# Mutating a helical minibinder against a Flammeovirga DUF1569 protein

The binder covers a surface of the Flammeovirga DUF1569 domain-containing protein built from helices and loops, where histidines and lysines lie among aromatic and aliphatic side chains. The 67-residue starting design meets it with helices 1 and 3.

Target: MEIIDLVNQLSHYNKPNILLKKKSKVSAVGVDWHLYHSILSINKICEALLISNPNLFMSHFNIKWWIIKMIKKFPRGKAKAPKYVTNFGTIDQVIVDMEIEKSYQLLIDIDQLSTKHYFKHFVFGDLPLNDAKKLMMIHTQHHIDIIEDIIRN

Starting binder: QDEFDEEFFEMMAEEYMEMMKAMAEEMAKNIDPEQKKILEELLKSAKDEEEKLDVLLKFALYLYLNQ

Co-folded model of the target and the binder:
């Protein structure tokens, strides 16, 4: 599974009748929010990777990050009710599509980076390219799971 | 811009902490009552959300190593 496969899956939810779906038992926000937040998060991490200076990368062992990578082999509970409330304003199909198109280009651009390009994470420290991609995968899958729970009959 | 991006990344960091907490809590659902009580006391004594996440992740590692 690659991050591009998840972006393609996010793109499939970008339909007006799906974007409007909400299920308060699952999440305080609807499909439109989860989709836009996911694609925006991917793009912001990619942009941070692209502007990073690999000469400034500081490799530190982070036990929290190591545990999270290791535990991902075990069944994890599905987080169904995120608590954050970032207001993106109006989220429609066109705005989401523009961000998805941006994502396709950004993912191509980061494929050309060296492994020492990094994303500075407040909790995990400097995440090199491959770890940043893994973080994007974990985060995006989390929101896809929520979207699926919202749309499931 | 820089202020929006900083606020956005701070929100993302909190989100990741909540995701990892939920994962660790899901793993802890089937632990015996004695272990559950110990975990709850450790979480109660944690000073902030970062310490709570640290407790949860270390406990999840303990469960992983003793499977």
């Amino acid at each position: 599974m690659e991050i591009i496969d998840l972006v393609n899956q996010l793109s499939h939810y970008n339909k007006p009748n799906i974007l409007l779906k909400k299920k308060s038992k699952v999440s305080a926000v609807g499909v439109d929010w989860h989709l836009y937040h996911s694609i925006l998060s991917i793009n912001k991490i990619c942009e941070a990777l692209l502007i990073s200076n690999p000469n400034l990368f500081m490799s530190h062992f982070n036990i929290k990050w190591w545990i999270i990578k290791m535990i991902k082999k075990f069944p994890r509970g599905k987080a169904k009710a995120p608590k954050y409330v970032t207001n993106f304003g109006t989220i429609d199909q066109v705005i989401v599509d523009m961000e998805i198109e941006k994502s396709y280009q950004l993912l191509i651009d980061i494929d050309q980076l060296s492994t020492k390009h990094y994303f500075k994470h407040f909790v995990f420290g400097d995440l090199p390219l491959n770890d940043a991609k893994k973080l994007m995968m974990i985060h995006t899958q989390h929101h896809i799971d929520i979207i699926e729970d919202i749309i499931r009959n | 811009q820089d202020e929006f991006d900083e606020e956005f990344f701070e929100m993302m960091a909190e989100e990741y902490m909540e995701m990892m907490k939920a994962m660790a809590e899901e793993m802890a659902k089937n632990i015996d009552p004695e272990q559950k009580k110990i975990l709850e006391e450790l979480l109660k004594s944690a000073k902030d959300e970062e310490e709570k996440l640290d407790v949860l992740l270390k406990f999840a590692l303990y469960l992983y190593l003793n499977q």

Structures and outcomes are computed rather than measured, with each effect inferred from how a model rates the interface. Each candidate is made from, and compared with, the best design so far, called the incumbent.

## 1. E6A, E26M and D54E

This candidate is predicted to bind worse than the starting design. In the starting binder, Glu26 rests against target Gly77, Asp54 grazes target Lys64, and Glu6 has no steady partner. The candidate has no reliable pose, and these sparse contacts do not explain the decline.

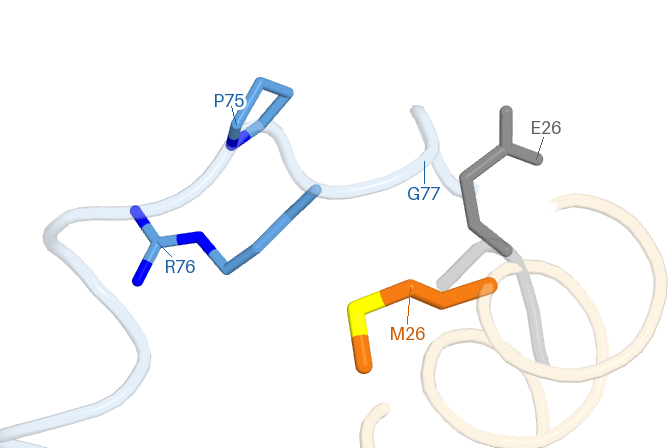
E26M on the earlier pose near Pro75, Arg76 and Gly77, with the old side chain gray, the new one orange and target residues blue. These views use one predicted model apiece and draw its polar contacts as dashes; the description keeps to bonds found in a majority of the models.

## 2. F8M, F9M and M19Q

These mutations are predicted to destabilize the complex. Binder Phe8 and Phe9 cover a target patch including Leu40, Lys44, Phe88 and Phe119, while binder Met19 touches target His139 and His142. Replacing flat rings with flexible chains may loosen the packing, although the model cannot place the candidate confidently.

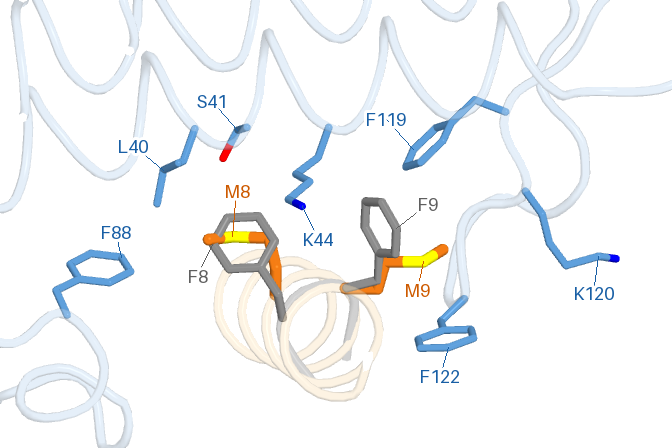
F8M and F9M near target Leu40, Lys44, Phe88 and Phe119.

## 3. M19Y and A22Q

By the model, this candidate is less likely to bind. Both side chains grow: binder Met19 beside target His139 and His142, and binder Ala22 just within reach of target Ala79. With no dependable pose, the cause remains open.

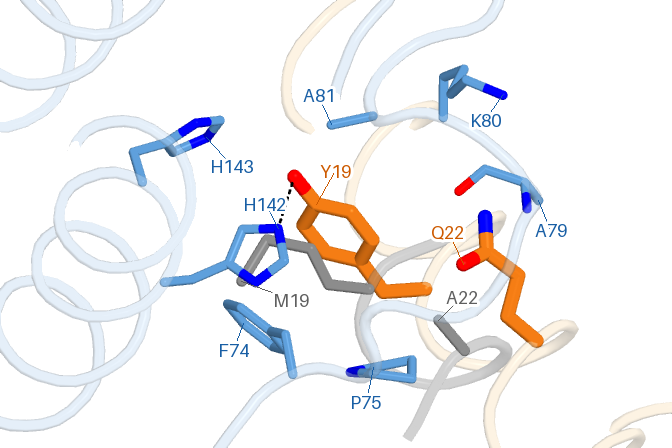
M19Y and A22Q near target Phe74, Pro75, Ala79 and His142.

## 4. D5K and M11E

A weaker binder is expected. Binder Asp5 forms a salt bridge with target Lys44, which a lysine would probably repel. M11E puts a charge where methionine lies against target His37 and Tyr84. Either could contribute, but the new pose is uncertain.

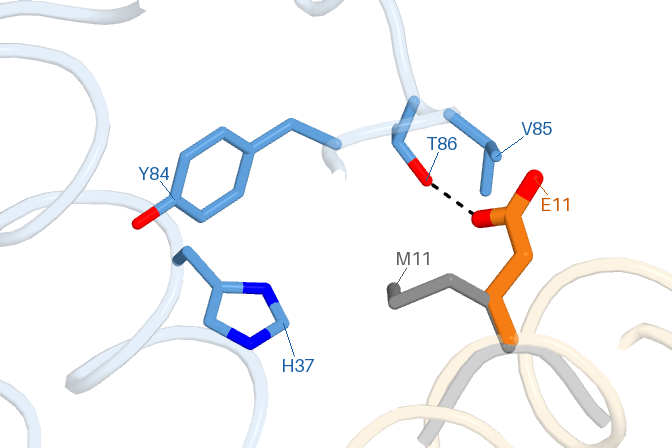
M11E near target His37 and Tyr84.

## 5. F9Y, M11H and E26D

The candidate is inferior by the score. It adds polarity at binder position 9, against target Lys44 and Phe119, and at position 11, against target His37 and Tyr84. It also shortens the side chain facing target Gly77. No firm pose emerges to separate these effects.

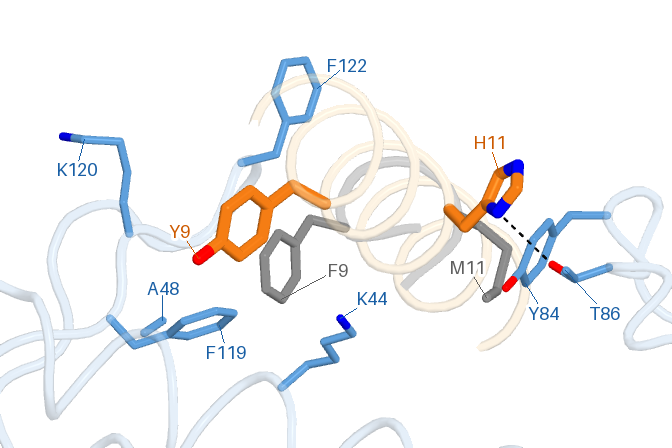
F9Y and M11H near target Lys44, Tyr84 and Phe119.

## 6. E10T and E15S

Predicted binding worsens, and the placement is unreliable. Binder Glu15 hydrogen-bonds to target His37, His139 and His143, a spread that serine is probably too short to span. Binder Glu10 also gives up the long side chain that leans on target Phe122.

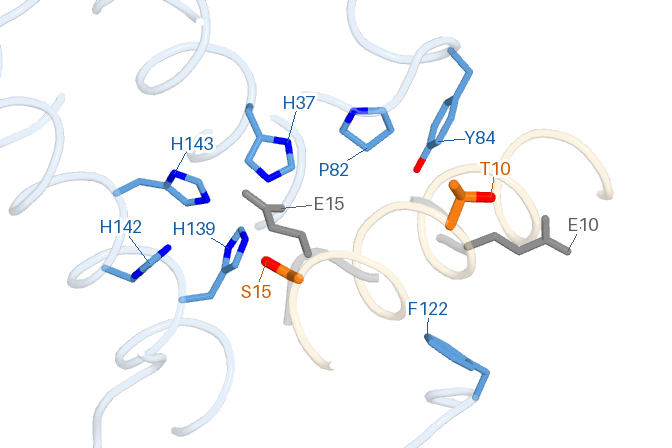
E15S and E10T near target His37, Phe122, His139 and His143.

## 7. M19K and Y64G

This pair is expected to make a weaker binder. M19K brings a positive charge toward target His139 and His142, while Y64G removes a ring from target Met70 and introduces a poor helix former. Both are plausible costs, though no trustworthy pose is available.

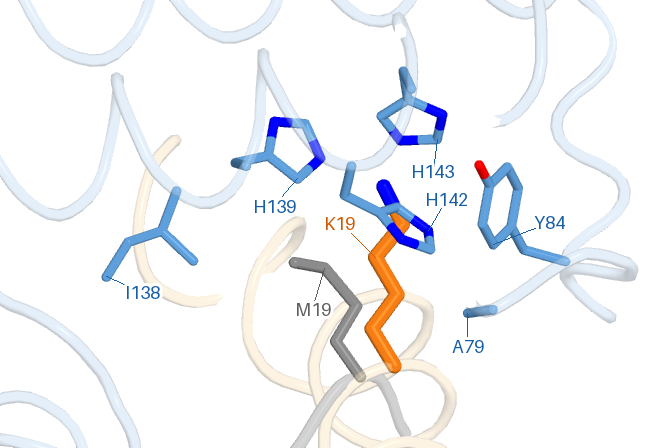
M19K on the earlier pose near target His139, His142 and His143.

## 8. Y16H and A22Q

The candidate is predicted to bind far better and becomes the incumbent. Binder His16 keeps tyrosine's contacts with target His121, Leu135 and His139, and adds a hydrogen bond to His121. Binder Gln22 only brushes target Pro75. Elsewhere, binder Met20 gains target Phe74, and binder Glu26 hydrogen-bonds to the target's Gly77 backbone.

The smaller ring, able to donate or accept hydrogen bonds, plausibly suits this histidine-lined site, but its effect is not isolated from that of A22Q.

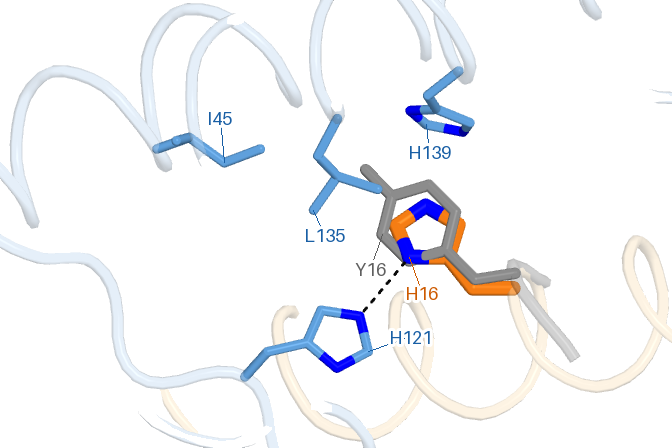
Y16H near target Ile45, His121, Leu135 and His139.

## 9. M19Y and L61V

Predicted binding is essentially unchanged, so the incumbent stays. Binder Tyr19 trades target His139 for Pro75, keeps Phe74 and His142, and hydrogen-bonds to the latter. Binder Val61 adds target Ile63 to Trp66 and Ile67. Losses may offset these gains: binder Met20 and Met23 both leave target Phe74.

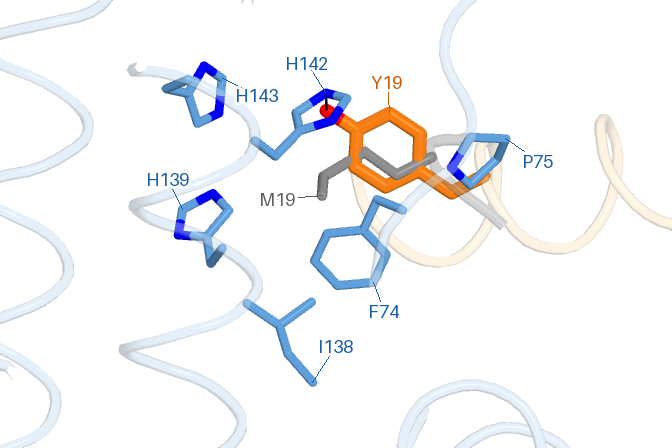
M19Y near target Phe74, Pro75, His139 and His142.

## 10. M19Y, M23I and E50N

Together these are predicted to stabilize the complex, and all three carry forward. Binder Tyr19 again lies against target Phe74 and Pro75 and hydrogen-bonds to His142. Binder Ile23 keeps target Ile71 and Pro75 but releases Ile68 and Phe74. Binder Asn50 hydrogen-bonds to target Lys64, which glutamate hardly reached in the previous incumbent. Meanwhile, binder Glu15 loses its bond to target His139.

M19Y has now accompanied worse, unchanged and better predictions, so its value probably depends on context. The shorter, branched isoleucine one helical turn away may accommodate its ring.

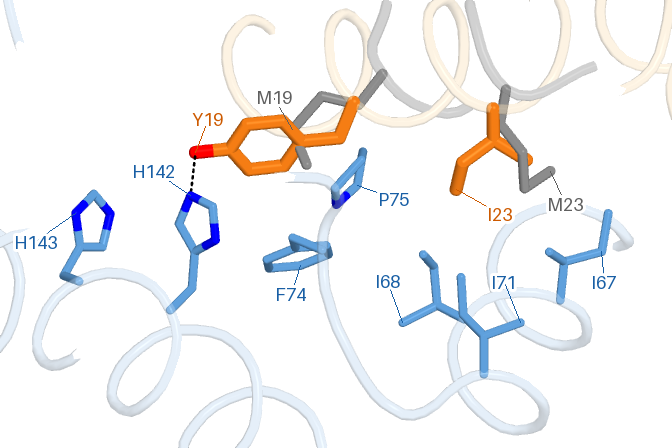
M23I and M19Y, with the two binders superimposed, near target Ile71, Phe74, Pro75 and His142.

## 11. M11F and A13L

The model makes this candidate much less likely to bind. Binder Met11 touches target Tyr84, and binder Ala13 sits against target Phe122. Larger side chains may crowd these spots, although the pose is too uncertain to show it.

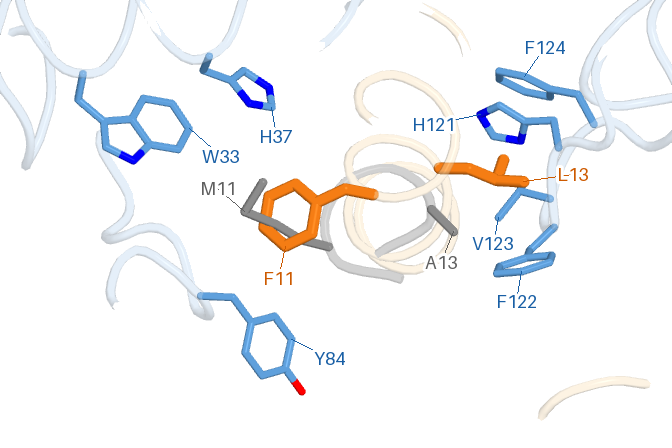
M11F and A13L on the earlier pose near target Tyr84 and Phe122.

## 12. A13M and N50W

A much weaker binder is expected, with no settled pose. Binder position 13 again grows beside target Phe122, consistent with limited room there. However, N50W also replaces the amide bonded to target Lys64 with a bulky ring, so the blame cannot be assigned.

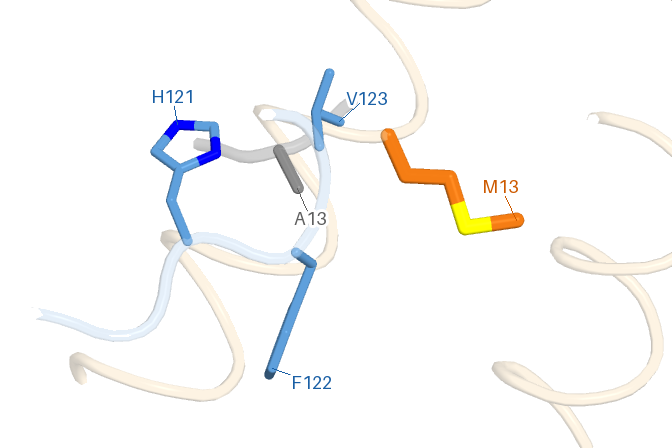
A13M on the earlier pose near target His121, Phe122 and Val123.

## 13. F8A and K58G

These mutations are predicted to destabilize the complex greatly. Binder Phe8 contacts target His37, Leu40, Ser41, Lys44 and Phe88, whereas alanine retains only Leu40. Binder Gly58 scarcely reaches target Ile63, on which lysine rested. The binder shifts, losing contacts that include its Glu10 with target Phe122, which suggests that an anchor has been removed.

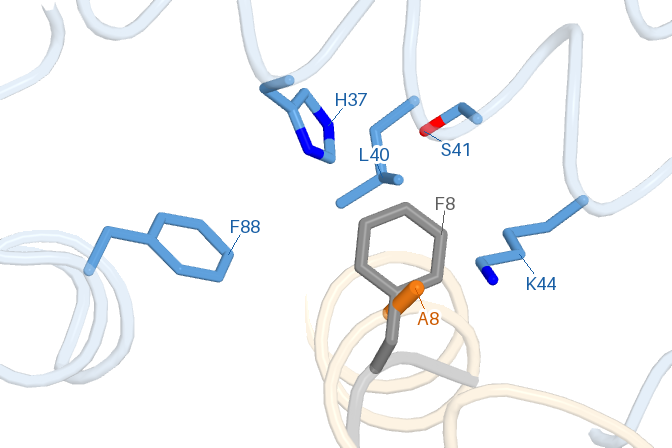
F8A near target His37, Leu40, Ser41, Lys44 and Phe88.

## 14. F8L and L57Q

The candidate is far inferior by the score and lacks a credible pose. Leucine keeps binder position 8 hydrophobic but, like methionine and alanine, may not reproduce the ring's broad coverage. L57Q simultaneously makes the partner of target Ile67 polar.

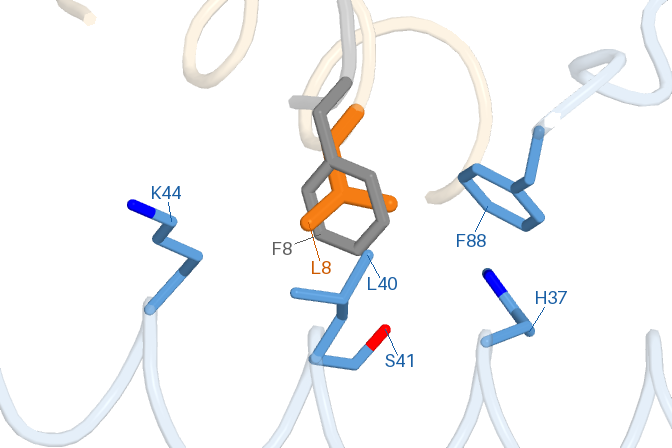
F8L near target Leu40, Ser41, Lys44 and Phe88.

## 15. Q1E and N50Y

This candidate is predicted to bind far worse, and its placement is unresolved. Binder Gln1 only skims target Lys44, so suspicion falls on replacing binder Asn50. Tyrosine, like tryptophan, may be too bulky beside target Lys64, though neither is tested alone.

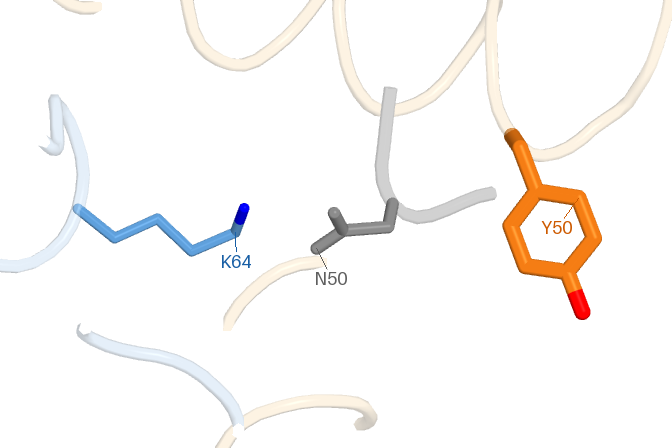
N50Y on the earlier pose near target Lys64.

## 16. M12L and M17L

A stronger binder is expected, and both mutations are kept. Binder Leu12 contacts target His139 in place of Ser41, Ile45 and Phe119. Binder Leu17 retains target Val123 but drops Lys64. Nearby, binder His16 gains packing on target Leu135 and a hydrogen bond to His139, and binder Phe9 reaches target Phe122. The less flexible leucines may help seat their neighbors.

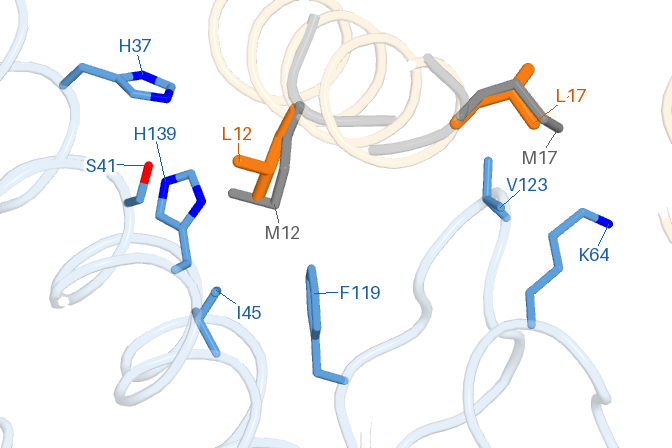
M12L and M17L near target Ser41, Ile45, Val123 and His139.

## The best design and what the target wants

Candidate 16 is best overall, with a confidently modelled interface and far better predicted binding than the start. It carries M12L, Y16H, M17L, M19Y, A22Q, M23I and E50N.

Final binder: QDEFDEEFFEMLAEEHLEYMKQIAEEMAKNIDPEQKKILEELLKSAKDENEKLDVLLKFALYLYLNQ

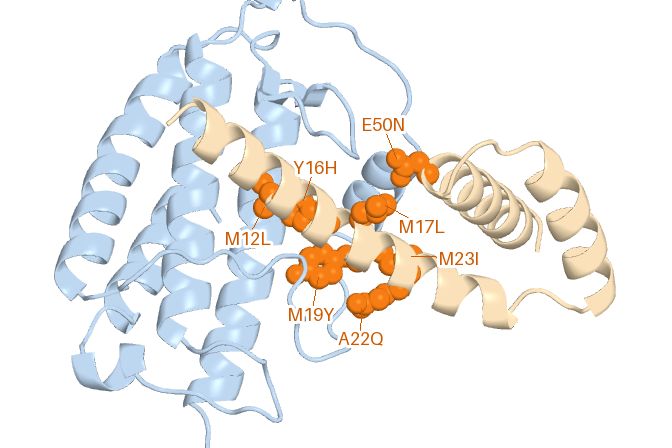
The final complex, with the target pale blue, the binder pale orange and side chains that differ from the start as orange spheres.

Because mutations always come in groups, preferences at single positions remain inferences. On binder helix 1, the predictions favor phenylalanines at 8 and 9 over the target's Leu40, Phe88 and Phe119 region, Asp5 opposite target Lys44, and a small Ala13 against target Phe122. The target's histidines appear to want hydrogen-bonding partners: binder Glu15 for His37 and His143, binder His16 for His121 and His139, and binder Tyr19, in the company of Ile23, for His142. Leucines suit binder positions 12 and 17.

On helix 3, binder Leu57 and Leu61 cover target Ile67 and Trp66. A compact polar residue is favored at binder position 50, although in the final model it is binder Asp54 that pairs with target Lys64, through a salt bridge.

The predictions disfavor designs that remove the ring at binder position 8, enlarge position 13, put an aromatic at 50, replace Met11, shorten Glu15 or reverse the charge at 5.